# Fitting a helical minibinder beside the histidine of HPr

A histidine sits on a loop at the edge of this site, next to a patch of exposed isoleucines and methionines. The target is a bacterial HPr family phosphocarrier protein, and the binder is an 81-residue helical miniprotein. Every structure and effect on binding described here comes from a computer model, so each is a plausible estimate and none is a measurement.

Target sequence: MASANGKVTLVNRYGLHQRPAMKVIETSSRFKSDIFLFKGEQRCNAKSIIDVIMLAAEKGTELRVEASGDDAPQAVAALEELFANKFNLGDE

Starting binder: SIRAKVAALFEKIEASVPNPKDVPELAREGLKILKKHPELMKVLGQILWAIVEMARKRMPSKEFSDLLDEYTEAQIEAAHN

Here is the predicted structure of the unmutated complex.
């Protein structure tokens, strides 16, 4: 069983509100791996819309990404790309 | 508590998304509660919006679109106050 780690940062104006959160779920759900985001000690299941929105991550917040499963490296890379591209939502 | 009541409602709505006939009624209940508690609207309103949007993607309708508009307006109003 593979595992992977990464870091993502909220660079969009309004942070991790409902529209970016939907993009996180859509991206995370493509992968079989378990995927977690961490804001400090707050742990978030990246496939749970409730967990992702409850992070309430603002612009400038850094989140750790931890994935485990056969596609874990691909899952981390996809999330890194998603955050870097501002969730493909412009600067929302 | 009101927060616990809202959380229980969200779980029920989320469970209904695969077969979303009941989502509009539950979402209206959620909106009614959050309008009475605008301090909860910023975060819990976002969760409810996202769950309704997931339902809309599964079974598109004007009713869902109208509900999403109502939530957006309520979020704006709560942020203004």
């Amino acid at each position: 069983m593979a595992s992977a780690n990464g870091k993502v940062t909220l660079v969009n104006r309004y942070g991790l509100h409902q529209r970016p959160a939907m993009k996180v779920i859509e991206t995370s759900s493509r992968f079989k791996s378990d995927i977690f985001l961490f804001k400090g000690e707050q742990r978030c299941n990246a496939k749970s819309i409730i967990d992702v929105i409850m992070l309430a991550a603002e612009k400038g917040t850094e989140l750790r990404v931890e994935a485990s499963g056969d596609d874990a490296p691909q899952a981390v890379a996809a999330l890194e790309e998603l955050f870097a591209n501002k969730f493909n939502l412009g600067d929302e | 508590s009101i927060r616990a009541k809202v959380a229980a409602l969200f779980e029920k709505i989320e469970a209904s998304v695969p077969n979303p006939k009941d989502v509009p009624e539950l979402a209206r209940e959620g909106l009614k509660i959050l309008k009475k508690h605008p301090e909860l609207m910023k975060v819990l309103g976002q969760i409810l919006w996202a769950i309704v949007e997931m339902a809309r993607k599964r079974m598109p309708s004007k009713e869902f679109s109208d509900l999403l508009d109502e939530y957006t307006e309520a979020q704006i109003e709560a942020a203004h106050n």

The binder meets the target mainly through helix 3. At one end, its Q46 and W49 cover the target's H17, Q18 and R19. Its I47, A50, E53 and M54 lie across the hydrophobic patch, made of target M22, I49, I50, I53 and M54. Farther along, binder K57 forms a salt bridge with target E26, while Q75 reaches from binder helix 4 to hydrogen-bond with target Q18.

Each trial makes one or more swaps in the best design so far, and they carry forward only if the variant ranks higher.

## The central face of helix 3

Trial 1 makes Q46V, and the prediction flags a large loss of affinity. Binder Q46 rests against target H17, Q18 and I53 and hydrogen-bonds to the backbone of Q18. With valine, the model cannot place the binder reliably, probably because this short, nonpolar side chain has neither the reach nor the amide for that bond.

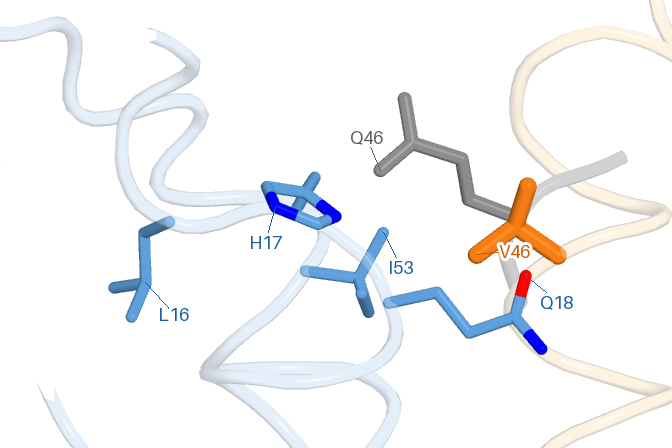
Q46V beside target L16, H17, Q18 and I53, with the old side chain gray, the new one orange and target residues blue. Only one of the repeated predictions is pictured each time, with dashes for its possible hydrogen bonds; the discussion ignores those that don't recur across predictions.

Introduced together in trial 2, W49Y, E53S and L68A severely impair predicted binding. Binder W49 lies against target Q18 and R19, and binder E53 against target M22, while L68 on helix 4 has no lasting contact. All three side chains shrink and no dependable complex emerges, but the blame cannot be divided.

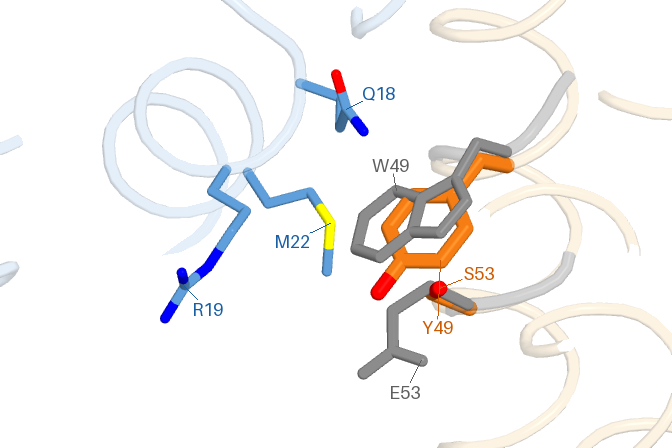
W49Y and E53S near target Q18, R19 and M22.

In trial 3, the computed effect of A50Q is strongly unfavorable. The alanine's methyl group nestles against target M22 and I49, and with glutamine the binding geometry becomes uncertain. The likely trouble is space, since a longer side chain here would hold the helix off the target.

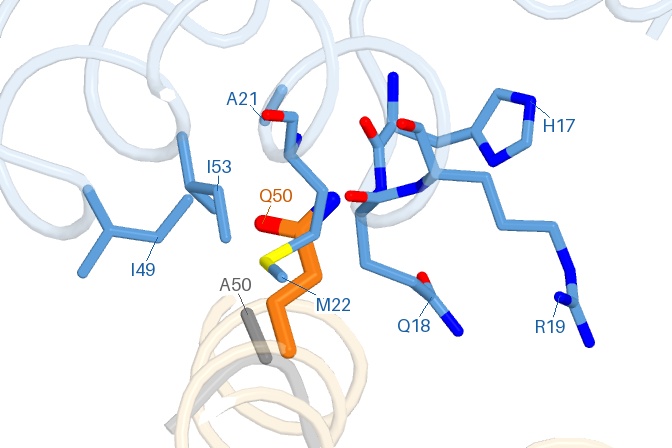
A50Q, laid onto the earlier design's pose, among target Q18, M22, I49 and I53.

The variant in trial 4, with E11L, V43R and E53D, is dropped because it is predicted to bind worse. Binder E11 has no steady partner, V43 grazes target I53 and M54, and E53 meets target M22. Arginine may be unwelcome beside hydrophobic residues, or aspartate too short, but there is no trustworthy model of the complex to consult.

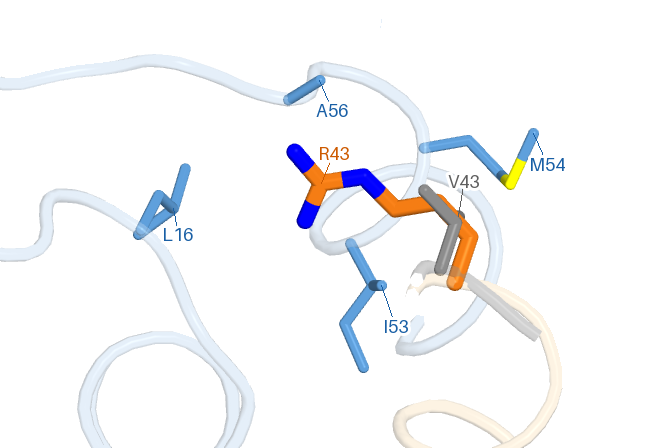
V43R near target L16, I53, M54 and A56.

With A7R, M41V and V43I in trial 5, predicted affinity rises, and all three swaps carry forward. Binder positions 7 and 41 have no steady target contact before or after, and I43 brushes target I53 and M54 much as valine does. The contacts do not explain the gain, and no single swap can claim it.

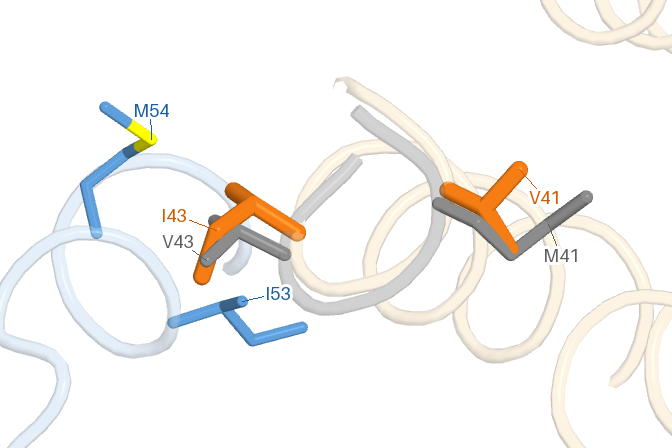
V43I and M41V with target I53 and M54.

Trial 6, Q46S, is flagged for a possible loss of affinity in the model. Serine still touches target Q18 and I53 and hydrogen-bonds to Q18, but it gives up target H17 and the glutamine's bond to the backbone. A small polar group seems to do only part of the job.

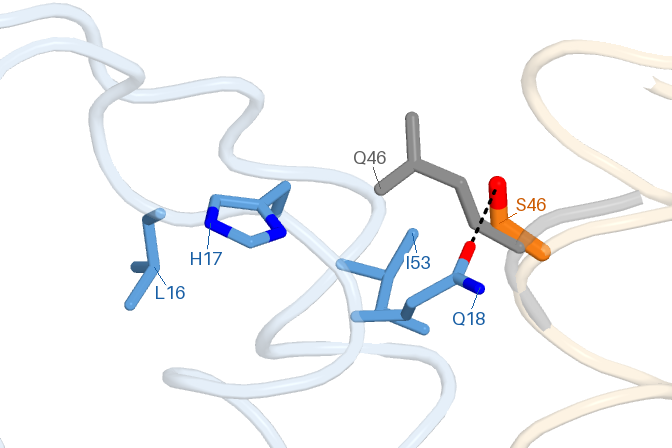
Q46S beside target L16, H17, Q18 and I53.

Swapped into the best design so far in trial 7, E53L sharply weakens predicted binding. The glutamate leans on target M22, and leucine would seem a natural partner for methionine, yet the binder no longer settles into a clear position. The contacts offer no explanation.

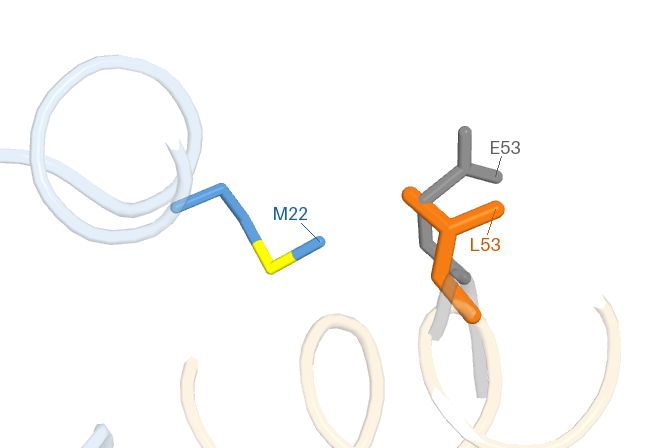
E53L next to target M22.

For F10Y, I47M and A50L in trial 8, the modelled effect is heavily unfavorable. Binder F10 touches target I50, binder I47 fits against target I50, I53 and M54, and binder A50 faces target M22 and I49. The variant has no reliable docking. Crowding at position 50 would agree with A50Q, though either other swap could contribute.

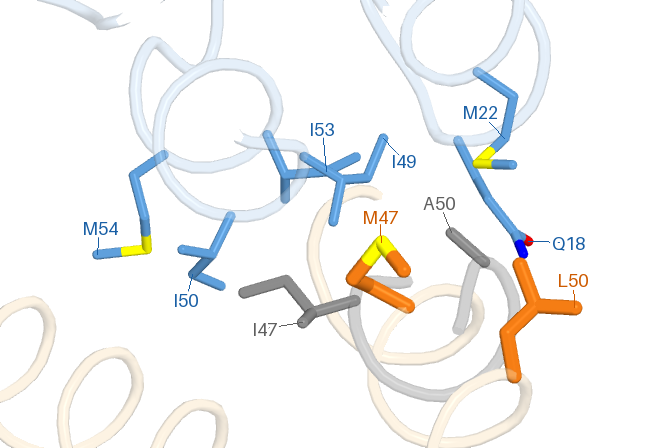
I47M and A50L against target M22, I49, I50, I53 and M54.

The M54F variant of trial 9 is set aside, with weaker binding expected. The binder's methionine spans target M22 and I49, whereas phenylalanine keeps only M22. A flexible chain probably follows this surface better than a rigid ring.

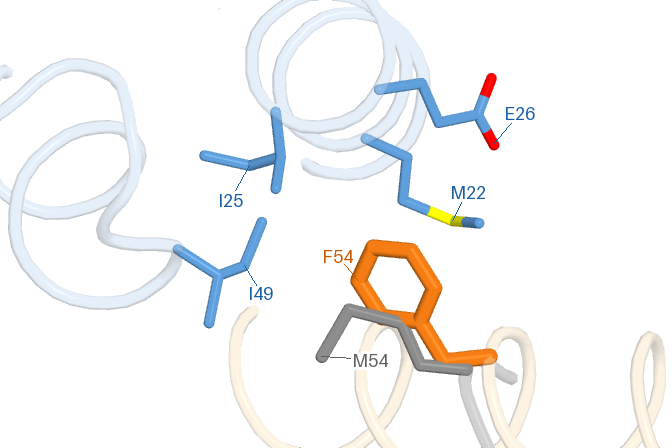
M54F near target M22, I25, E26 and I49.

Trial 10 combines E11D, Q46E and A50M, and predicted affinity falls steeply, leaving no convincing complex. Binder E11 has no steady contact to lose. Glutamate at 46 keeps glutamine's shape but lacks its hydrogen-bond donor, and methionine at 50 adds bulk against target M22 and I49. Either could be responsible.

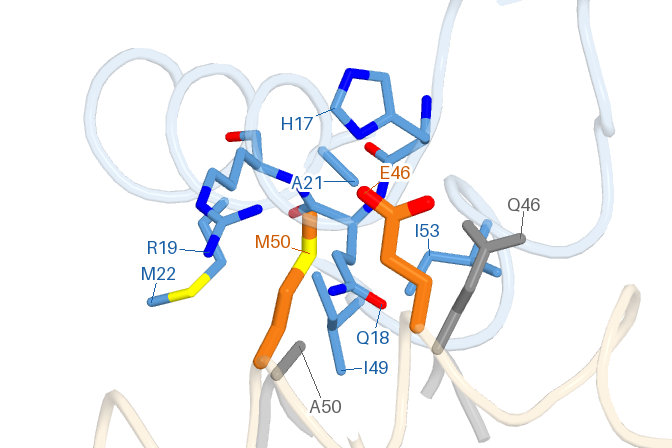
Q46E and A50M, laid onto the earlier design's pose, with target H17, Q18, M22, I49 and I53.

## The helix 1 flank

In trial 11, E14L registers as making little difference to predicted affinity and is not kept. The glutamate skims target I49 and I50, and leucine skims only I50. This position may be too peripheral for extra hydrophobicity to pay.

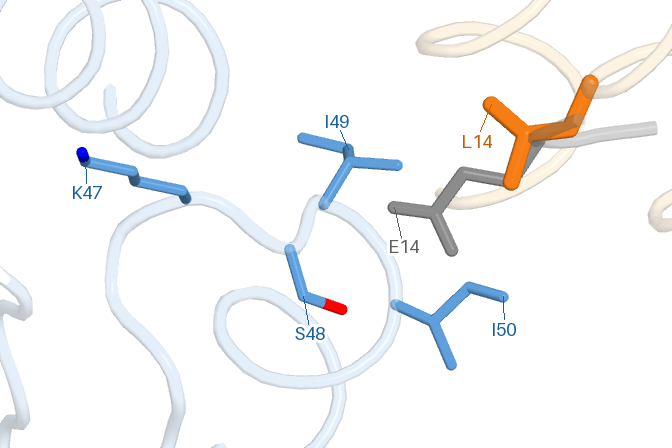
E14L near target K47, S48, I49 and I50.

## Around the histidine loop

Made alone in trial 12, W49Y leaves predicted binding about where it is, so tryptophan stays. Tyrosine holds the contact with target Q18 and loses the one with R19, suggesting that a smaller aromatic ring suffices. The loss in trial 2 therefore probably involves E53S, L68A or the combination of swaps.

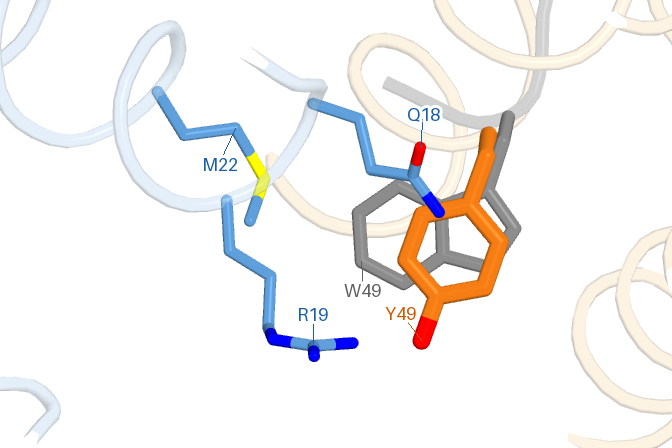
W49Y beside target Q18, R19 and M22.

The computed effect of Q46W in trial 13 is very unfavorable. The glutamine's fit against target H17, Q18 and I53 gives way to an uncertain placement of the whole binder. Since valine, serine and tryptophan all fall short, the site appears to select for both glutamine's length and its amide.

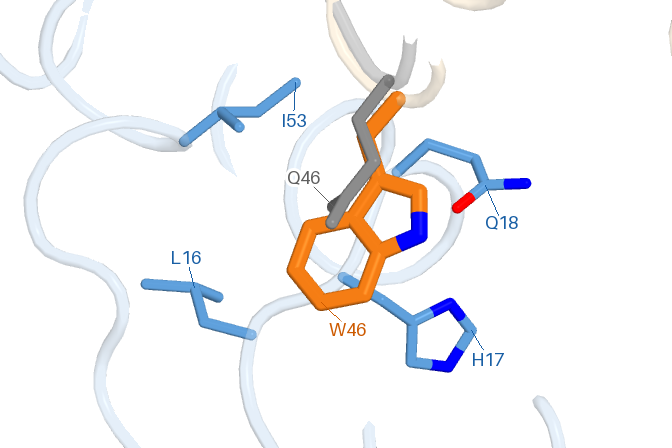
Q46W among target L16, H17, Q18 and I53.

## Over target I49 and M22

Trial 14's I51L variant is a keeper, predicted to bind better, and becomes the best design so far. Both side chains touch target I49, but elsewhere binder R7 gains target I50, and binder K57 gains target M22 as binder M54 loses it. Leucine branches farther from the backbone and suits a helix better, which may let the binder seat itself a little differently.

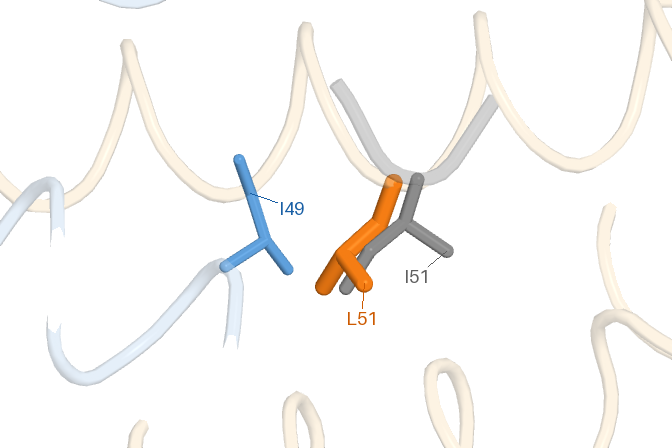
I51L against target I49.

With E53V in trial 15, predicted affinity stays level, and glutamate is retained. Valine still meets target M22. Binder E11 picks up target I50 and binder E14 hydrogen-bonds to target S48, while binder K57 slips off M22. The charge at 53 thus seems dispensable, so its removal is an unlikely explanation for E53L, although that swap precedes I51L.

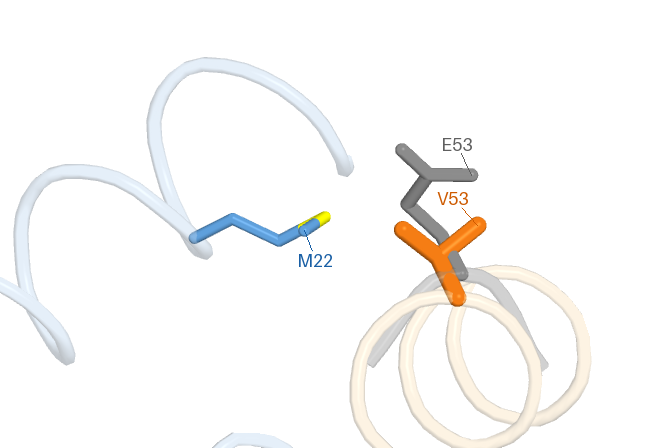
E53V next to target M22.

Trial 16 brings I33V, W49Y and E53D, and the model signals a large loss of affinity, with no well-defined complex. Binder I33, on helix 2, has no steady target contact, W49 now covers target Q18, R19 and M22, and E53 also touches M22. Both variants containing E53D fare poorly, perhaps because aspartate is short and a poor helix former, but neither isolates it.

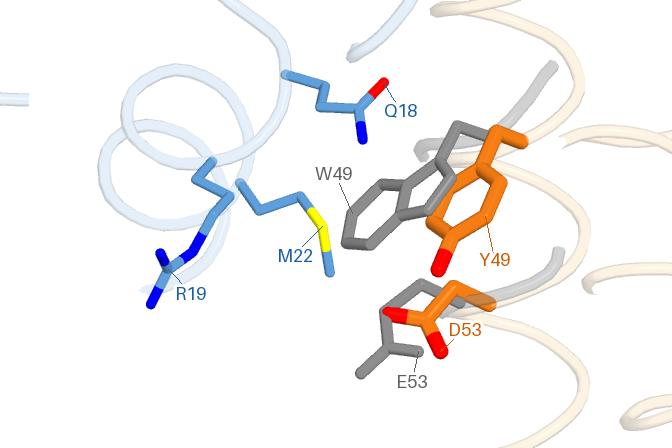
W49Y and E53D with target Q18, R19 and M22.

## Helix 4

Swapped into the best design so far in trial 17, Y71V greatly boosts predicted binding and is kept. Neither tyrosine nor valine makes steady contact with the target, so the contacts do not account for this. Removing a bulky ring may change how the binder's own helices fit together, but that is conjecture.

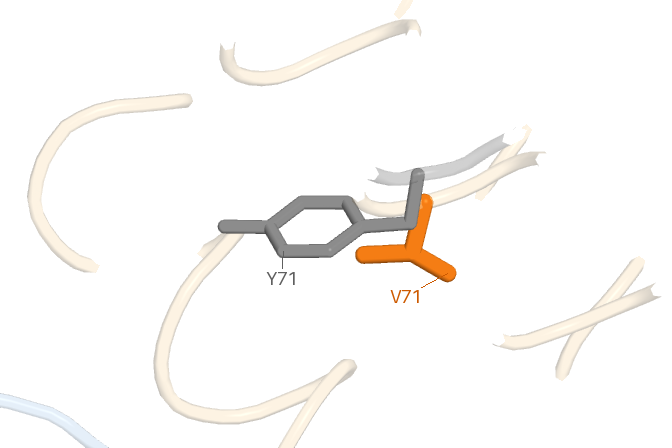
Y71V, with no target residue close enough to be drawn.

## The whole interface

The best design overall carries A7R, M41V, V43I, I51L and Y71V. It ranks far above the start, and its interface is predicted with confidence.

Final binder: SIRAKVRALFEKIEASVPNPKDVPELAREGLKILKKHPELVKILGQILWALVEMARKRMPSKEFSDLLDEVTEAQIEAAHN

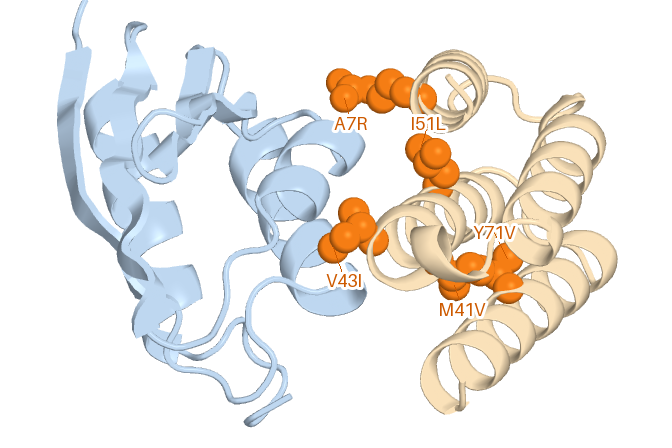
The final complex, with the target pale blue, the binder pale orange and side chains that differ from the start as orange spheres.

The predictions favor a helix with a polar anchor beside the histidine and a close hydrophobic fit beyond it. The anchor is glutamine at binder position 46, bonded to the backbone of target Q18 and accompanied by binder Q75. Next to it, position 49 accepts tryptophan or tyrosine. Across the patch, the favored binder has isoleucine at 47 against target I50, I53 and M54, a small alanine at 50 against target M22 and I49, and leucine at 51 and flexible methionine at 54 on target I49.

At the margins, long basic side chains combine nonpolar contact with charge pairing. Binder K57 lies along target M22 and pairs with E26, while binder R7 lies along target I50 and pairs with D51, although neither residue is tested alone. Binder F10 and E14 also help cover target I50. Position 53 of the binder takes glutamate or valine, and away from the contact surface the predictions strongly prefer valine to tyrosine at 71.

The changes they argue against are replacing the binder's glutamine at 46, adding bulk at 50, putting leucine or possibly aspartate at 53, and putting phenylalanine at 54.